The target is a DUF600 family protein from Gammaproteobacteria: MENIDTLYLSIARNIINNTSSSWDSAEINAEVFDGTVKLKGGYHCNNIFTTFKFRHFDRKIISDFESIHLITTENLDNNWNRAKFTLEPSGDFNMEFEWDQELADEIERLNNE

The starting antibody Fv, numbered sequentially along each chain: VH: QVQLQESGPGLVKPSETLSLTCTVSGFSVEDSNGHWVRQAPGKGLEWLGVIDGDGDTDYNTPFTSRLTISVDTSKNQFSLKLSSVTAADTAVYYCARDEGQPFDHWGQGTLVTVSS VL: EIVLTQSPDFQSVTPKEKVTITCRASQSVSSHVHWYQQKPDQSPKLLIKHSDTLESGIPSRFSGSGSGTDFTLTINSLEAEDAATYYCQQSKNFPWTFGQGTKLEIK

In silico complex, binder last:
Amino acid sequence: MENIDTLYLSIARNIINNTSSSWDSAEINAEVFDGTVKLKGGYHCNNIFTTFKFRHFDRKIISDFESIHLITTENLDNNWNRAKFTLEPSGDFNMEFEWDQELADEIERLNNE
Amino acid sequence: QVQLQESGPGLVKPSETLSLTCTVSGFSVEDSNGHWVRQAPGKGLEWLGVIDGDGDTDYNTPFTSRLTISVDTSKNQFSLKLSSVTAADTAVYYCARDEGQPFDHWGQGTLVTVSS
Amino acid sequence: EIVLTQSPDFQSVTPKEKVTITCRASQSVSSHVHWYQQKPDQSPKLLIKHSDTLESGIPSRFSGSGSGTDFTLTINSLEAEDAATYYCQQSKNFPWTFGQGTKLEIK
Repeated sequence: MENIDTLYLSIARNIINNTSSSWDSAEINAEVFDGTVKLKGGYHCNNIFTTFKFRHFDRKIISDFESIHLITTENLDNNWNRAKFTLEPSGDFNMEFEWDQELADEIERLNNE
Repeated sequence: QVQLQESGPGLVKPSETLSLTCTVSGFSVEDSNGHWVRQAPGKGLEWLGVIDGDGDTDYNTPFTSRLTISVDTSKNQFSLKLSSVTAADTAVYYCARDEGQPFDHWGQGTLVTVSS
Repeated sequence: EIVLTQSPDFQSVTPKEKVTITCRASQSVSSHVHWYQQKPDQSPKLLIKHSDTLESGIPSRFSGSGSGTDFTLTINSLEAEDAATYYCQQSKNFPWTFGQGTKLEIK
């Protein structure tokens, strides 16, 4: 399994390959649960937000988020089902994790149907 | 369980528009990519195009002037229109889904014959 | 456009033999090649995703390998039910493309 720094770099490279040549900031919002990864996001350029077409990303981004989830949740007290990755052209990035109880309840309901 | 089903006329006259609908269940068209693939009798698979839940599309190059794919989230459907058809467009048409995985679920396929 | 070329086009095979089908891409597709099985009058069925990952519910006699431009589907100990046409498909770049197909028949 790749280490987490390599996974962050992989996500960042994928973002850069899917932005315009001039951009100010980018974000990906992930829902990660039960081996499923759903992505939303885009980038800002001159106060205009352009959504990503994730079908144009290298498909490795799905396994990147799955691996990050596995690495960062080995301690059950710090589980999460939402992540926000932000990136600036300088290479500065941030990853925030969140537990969304409503999402967890909905997934449990669908699994029991 | 995930299901896709194609529907539409099985016979279309030359120069007219072929119109098909894919009705899906077990997932939302908002959360996945909907694809159309066709297969002429005795031939291989040909990818036609894709639509996402926001209505954004990519089309295979030969079809860019004739193909329209659309999505109706309220009906959980996506659709294909191929204009100006000829006998060369006779094929089995499949709808298929991808959720970051390649075509993990396919419809049953529907034969469309282009004939006078 | 990325062209996928399969080999062979056709193969007649004795049960329990090992079968190898190759797929060559006209440019690198990393590991974004997938394999489908299609039996007569049926929809294609996903066998192998991302070059080497077996889809859930697919028998372990199927395996895949490769990266870059050269990919292989292997059937260890062929069974009669494996008679079908096999397609590779790339999802690296749009337009997505399929190989021309490999038809396996049972002797």

All structures and outcomes described here are computed predictions, not laboratory measurements.

The starting design is the first template, and it receives heavy-chain D58R with light-chain H32R/W96E. Originally, heavy-chain D58 forms a salt bridge with target R55 and a hydrogen bond with target H56, light-chain H32 contacts target D58 and R59, and light-chain W96 rests against target R59. Is the binder predicted to become less sticky?

Yes, less sticky, so the template stays. The variant cannot be placed reliably, but an arginine facing target R55 probably turns attraction into repulsion.

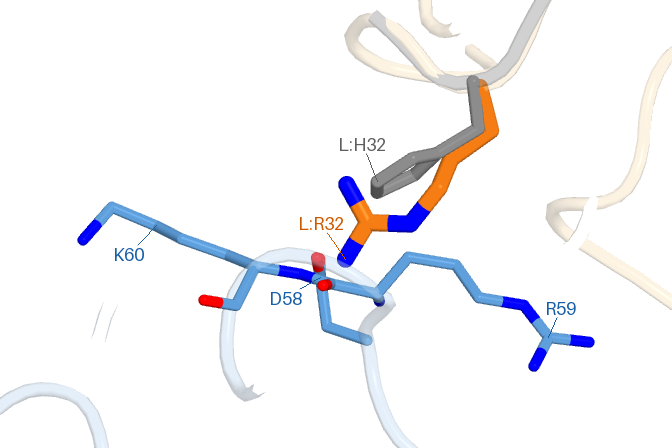
Light-chain H32R is overlaid on the template's pose, with the old side chain gray, the new one orange, and target D58, R59 and K60 blue. Throughout, dashed lines are the polar contacts of just the one model drawn; the text goes by what most predictions agree on, which may be fewer bonds.

Heavy-chain D31 and D52 form salt bridges with target K38 and R55 respectively, while light-chain F94 lies against target R55 and H56. Is heavy-chain D31S/D52P with light-chain F94L a predicted improvement?

No, it is a step backward, with no dependable binding geometry. Losing two acids and an aromatic ring may weaken both charge pairing and packing.

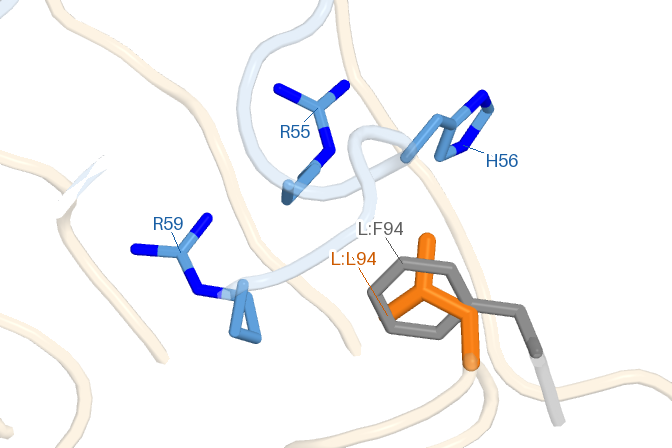
Light-chain F94L is shown with target R55, H56 and R59.

Heavy-chain T57 grazes target R55, and heavy-chain D98 and light-chain S91 scarcely reach target R59. Does heavy-chain T57Y/D98E with light-chain S91Q help, hurt or leave predicted binding unchanged?

It helps, and this variant becomes the template. Heavy-chain E98 forms a salt bridge with target R59, while the other new residues remain peripheral. Light-chain H32 gains contact with target K60, and heavy-chain D31 loses its hold on target K38. The new bridge plausibly contributes, but no mutation can be credited alone.

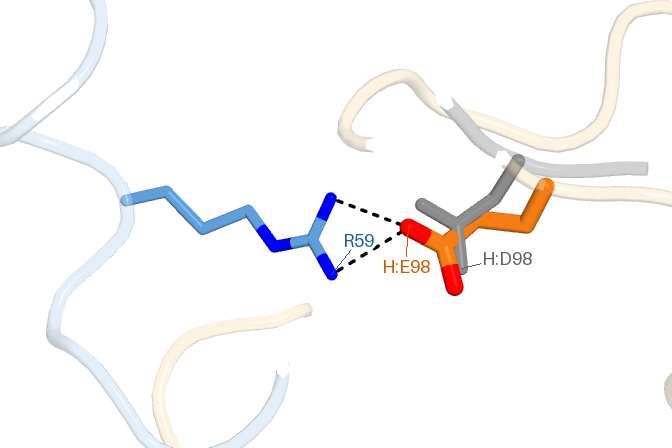
Heavy-chain D98E is shown with target R59.

Light-chain K92 lies against target D58 and pairs with its charge. Should light-chain K92Q be avoided?

Yes, predicted binding drops sharply. The glutamine hydrogen-bonds to target D58 and touches target R59, but cannot form a salt bridge. Heavy-chain D52 and E98 also lose their bridges to target R55 and R59, and contacts around target K53 rearrange. The lysine's charge pair probably helps hold the wider interface in register.

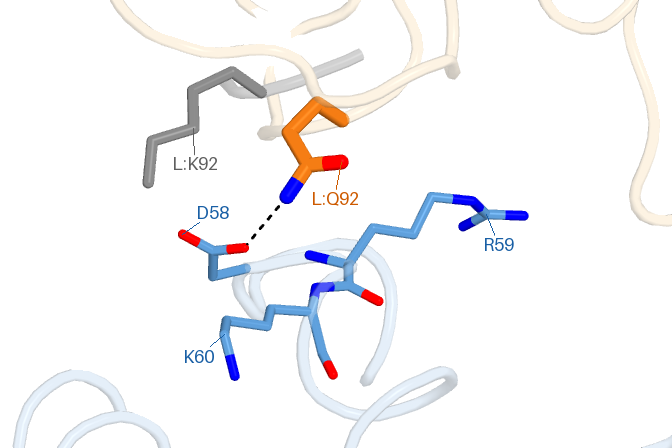
Light-chain K92Q is shown with target D58, R59 and K60.

This round combines heavy-chain D58N/G100R with light-chain W96Q. In the template, heavy-chain D58 engages target R55 and H56, while the heavy-chain G100 backbone and the light-chain W96 ring meet target R59. Briefly, what happens to predicted binding?

It is severely impaired, and no reliable pose emerges. Removing an acid and a ring while adding positive charge probably suits the target's arginines poorly.

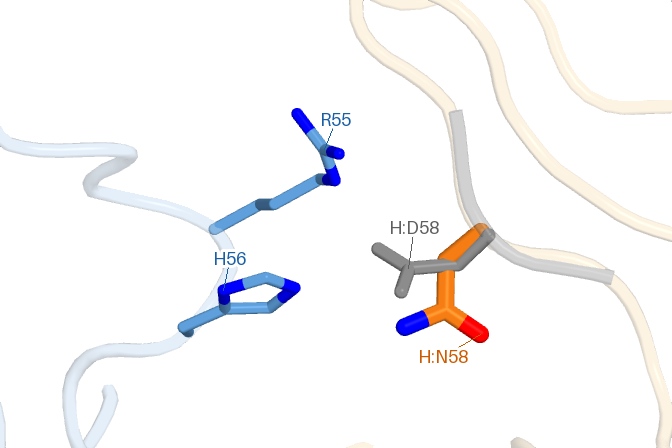
Heavy-chain D58N is overlaid on the template's pose beside target R55 and H56.

Light-chain Q91 only brushes target R59. Is the light-chain Q91L variant predicted to be the better binder?

No, it is predicted to be far worse, and its placement is uncertain. So slight a contact does not explain the loss, though leucine may fit badly in polar surroundings.

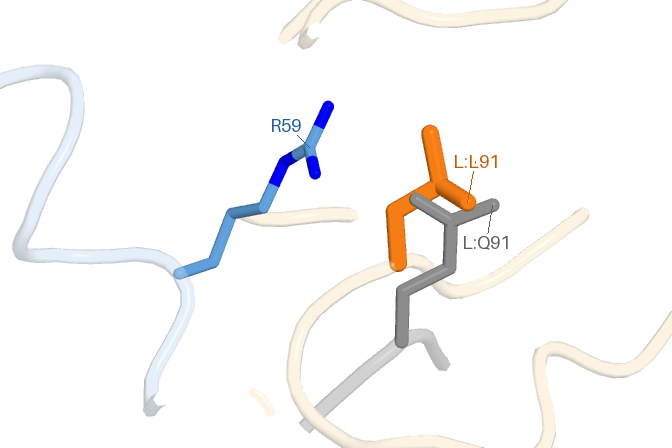
Light-chain Q91L is shown with target R59.

Heavy-chain Y57 skims target R55, light-chain K92 pairs with target D58, and light-chain W96 supports target R59. With heavy-chain Y57W and light-chain K92Y/W96D, is the binder expected to become less sticky?

Yes, much less sticky. The new contacts cannot be assigned, but giving up both a salt bridge and the tryptophan's broad surface is a likely cause.

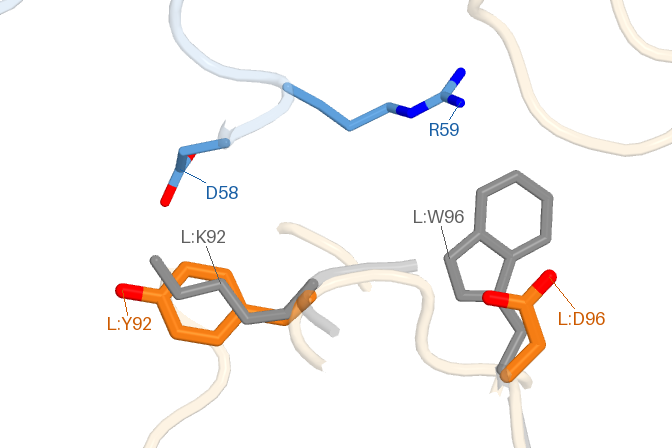
Light-chain K92Y/W96D is overlaid on the template's pose beside target D58 and R59.

Heavy-chain D52 bridges to target K53 and R55, light-chain Q91 grazes target R59, and light-chain K92 pairs with target D58. Is heavy-chain D52E with light-chain Q91N/K92L a predicted improvement over the template?

No, it is a large step backward, without a trustworthy pose. Leucine cannot replace the lysine's charge, and the two conservative mutations alter side-chain length, which may misalign polar groups.

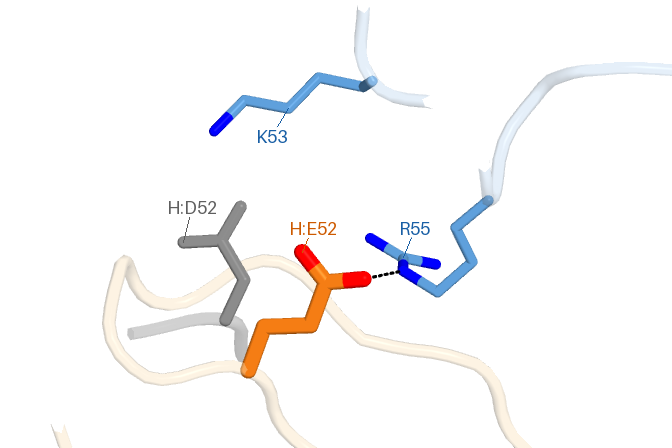
Heavy-chain D52E is shown with target K53 and R55.

Heavy-chain D52 and D58 both form salt bridges with target R55, as light-chain K92 does with target D58. How does heavy-chain D52Q/D58F with light-chain K92R rate: helpful, harmful or neutral?

It is predicted to be very harmful, and the complex is left undefined. Arginine preserves the light-chain charge, so the lost acids are the likelier cause, although the effects are not separated.

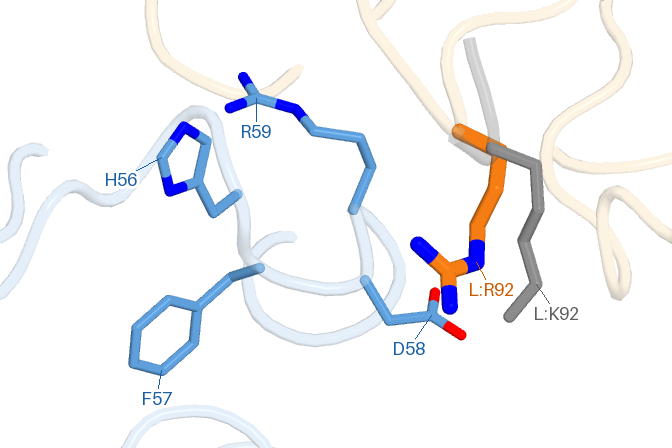
Light-chain K92R is shown with target H56, F57, D58 and R59.

Heavy-chain N33 lightly touches target R55, heavy-chain D54 pairs with target K53, and heavy-chain D58 holds target R55 and H56. Should heavy-chain N33I/D54Y/D58N be avoided?

Yes, computed binding falls steeply, with no convincing arrangement of the partners. Here too, stripping negative charge from the loop facing target K53 and R55 may be responsible.

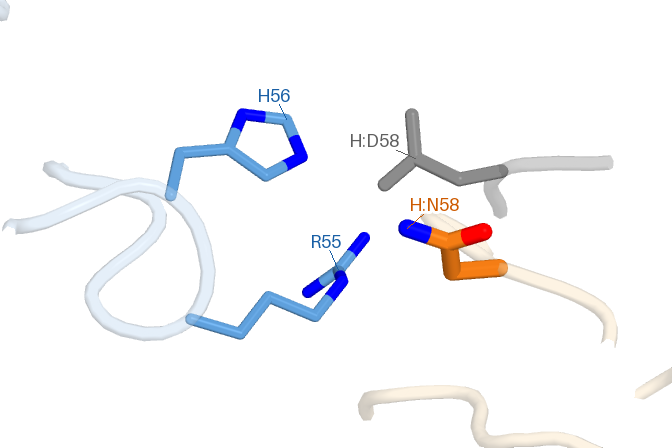
Heavy-chain D58N is shown with target R55 and H56.

Heavy-chain Y57 makes only glancing contact with target R55. In brief, what does heavy-chain Y57F do to predicted binding?

It has essentially no effect, and the template keeps its tyrosine. Phenylalanine makes the same marginal contact, suggesting that the hydroxyl contributes little.

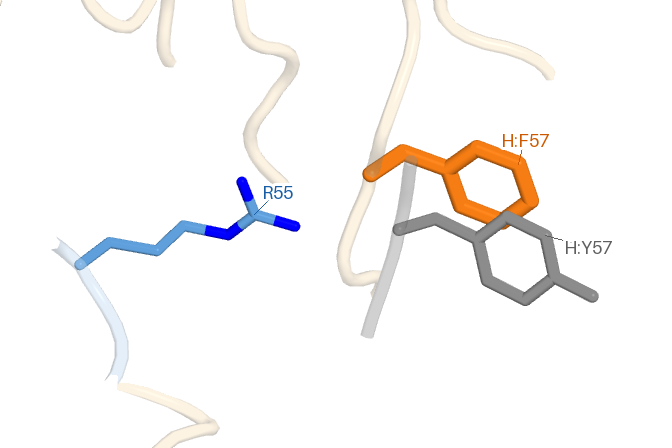
Heavy-chain Y57F is shown with target R55.

Heavy-chain Y57 sits at the edge of target R55, while target R59 has a salt bridge with heavy-chain E98 and a hydrogen bond with the heavy-chain G100 backbone. Is heavy-chain Y57T/E98D/G100F predicted to give the better binder?

Yes, it is predicted better and becomes the template. Heavy-chain F100 nestles against target F54 and I62, heavy-chain D98 keeps the bridge, and heavy-chain T57 stays peripheral. Target R59 gains contacts with light-chain Q91 and the heavy-chain Q101 backbone, while light-chain H32 leaves target K60. Two mutations restore starting residues, so new hydrophobic packing is an appealing explanation, though it is not tested alone.

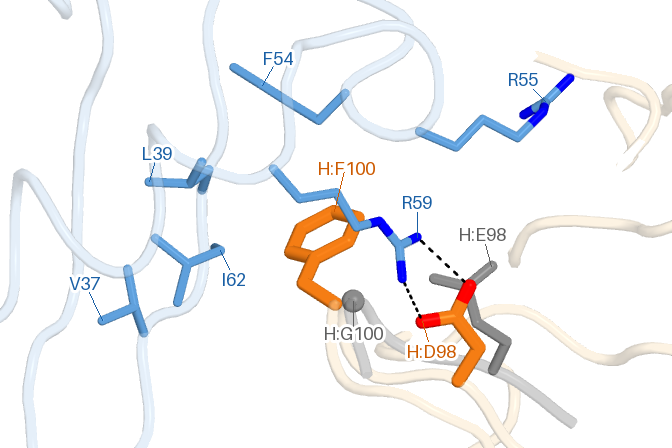
Heavy-chain E98D/G100F is shown with target residues including F54, R59 and I62.

Heavy-chain D56 forms salt bridges with target K53 and R55. With heavy-chain D56R, is the binder predicted to become less sticky?

Yes, less sticky. The arginine lies against target T51 and K53 and makes hydrogen bonds with target T51, F52 and R55, largely involving backbone atoms. Heavy-chain D58 and F100 gain contacts too, but these apparently cannot offset reversing a charge beside two basic residues.

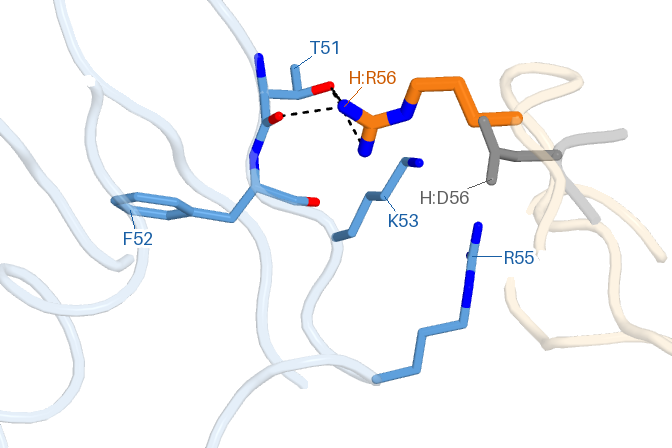
Heavy-chain D56R is shown with target T51, F52, K53 and R55.

Light-chain H32 hydrogen-bonds to target D58 and leans on target R59. Is light-chain H32K a predicted improvement?

No, it is a major step backward, with no reliable pose. Lysine might seem a natural partner for target D58, but it lacks the flat ring and may be repelled by target R59 and K60.

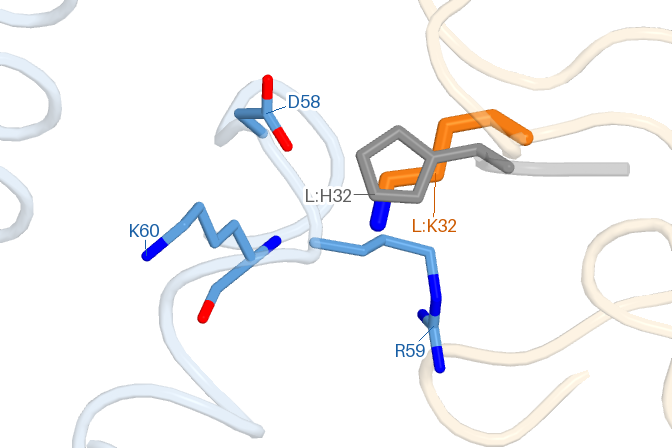
Light-chain H32K is shown with target D58, R59 and K60.

The heavy-chain Q101 backbone and light-chain Q91 both hydrogen-bond to target R59, and light-chain K92 pairs with target D58. Does heavy-chain Q101Y with light-chain Q91K/K92I help, hurt or make no difference?

It hurts predicted binding badly, leaving the contacts uncertain. The light-chain positive charge effectively moves from beside a target acid to beside a target arginine, which is probably unfavorable.

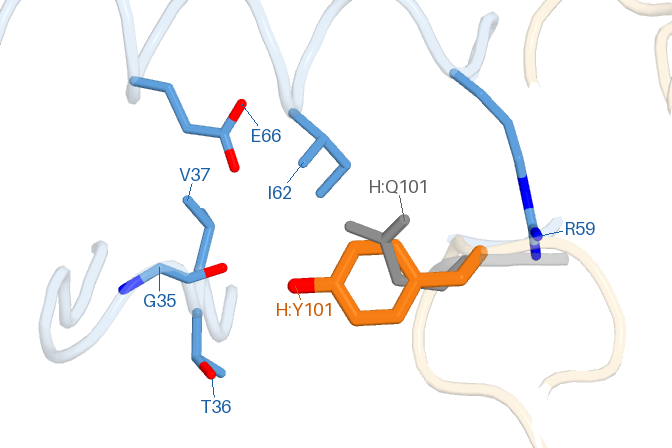
Heavy-chain Q101Y is overlaid on the template's pose near target V37, R59, I62 and E66.

Heavy-chain N33 hardly reaches target R55. Should heavy-chain N33F be avoided?

No, it boosts predicted binding and joins the template. The ring settles against target R55, as does heavy-chain D56. Heavy-chain F100 gains packing against target R59, which loses its packing with light-chain Q91 and its bond to heavy-chain Q101. An aromatic face probably supports target R55 without displacing the acids around it.

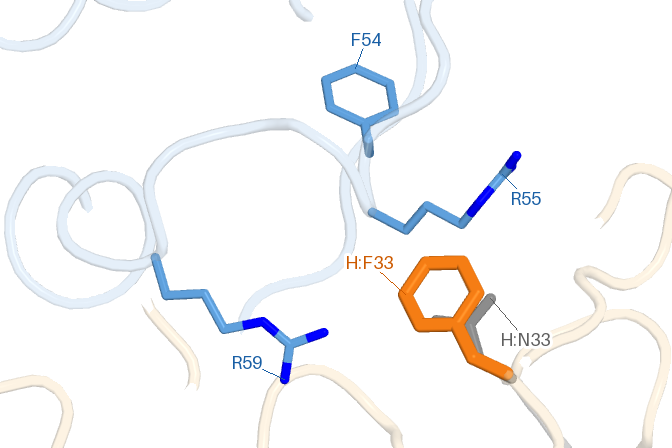
Heavy-chain N33F is shown with target F54, R55 and R59.

Heavy-chain D31 and V50 just brush target K38 and R55 respectively, while heavy-chain D98 bridges to target R59. Briefly, how does heavy-chain D31G/V50Y/D98Q affect predicted binding?

It impairs it greatly, and no dependable complex results. Glutamine gives up the charge pair and tyrosine may crowd target R55, but this round cannot apportion the loss.

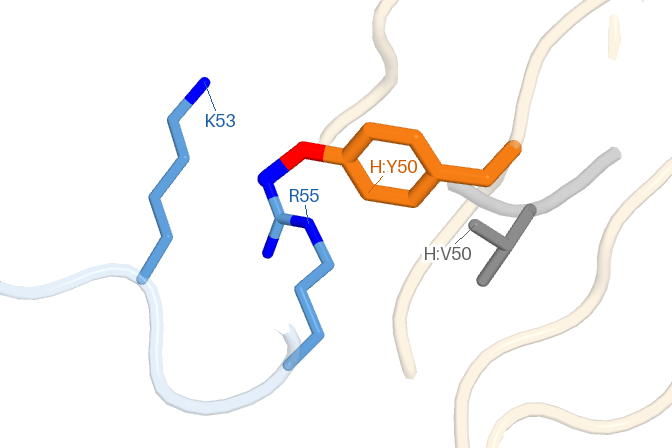
Heavy-chain V50Y is shown with target K53 and R55.

The best design carries heavy-chain N33F/G100F and light-chain S91Q, has a confidently modelled interface, and is predicted to bind far better than the start: VH: QVQLQESGPGLVKPSETLSLTCTVSGFSVEDSFGHWVRQAPGKGLEWLGVIDGDGDTDYNTPFTSRLTISVDTSKNQFSLKLSSVTAADTAVYYCARDEFQPFDHWGQGTLVTVSS VL: EIVLTQSPDFQSVTPKEKVTITCRASQSVSSHVHWYQQKPDQSPKLLIKHSDTLESGIPSRFSGSGSGTDFTLTINSLEAEDAATYYCQQQKNFPWTFGQGTKLEIK

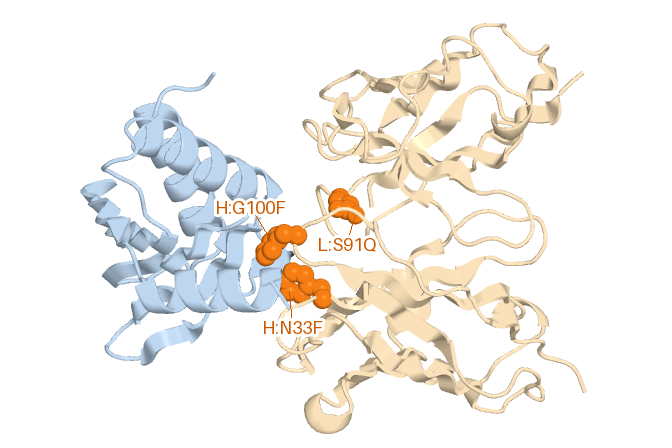
The whole final complex shows the target in pale blue, the binder in pale orange, and side chains that differ from the start as orange spheres.

The predictions favor surrounding target R55 and R59 with both acids and aromatic rings. For target R55, that means aspartates at heavy-chain 52, 56 and 58, with phenylalanines at heavy-chain 33 and light-chain 94. For target R59, it means heavy-chain D98, light-chain W96 and heavy-chain F100, whose ring also reaches the hydrophobic target residues F54 and I62. Target D58 is best served by light-chain K92 and H32, and light-chain 91 favors polar glutamine over leucine. Heavy-chain 57 appears more tolerant.

The predictions disfavor neutralizing or reversing the heavy-chain acids that face the target's arginines, removing the charge at light-chain 92, and placing a lysine at light-chain 32. Replacing light-chain F94 or W96 also looks risky, although that evidence comes only from combined mutations. Added packing is favored where it leaves the central salt bridges intact.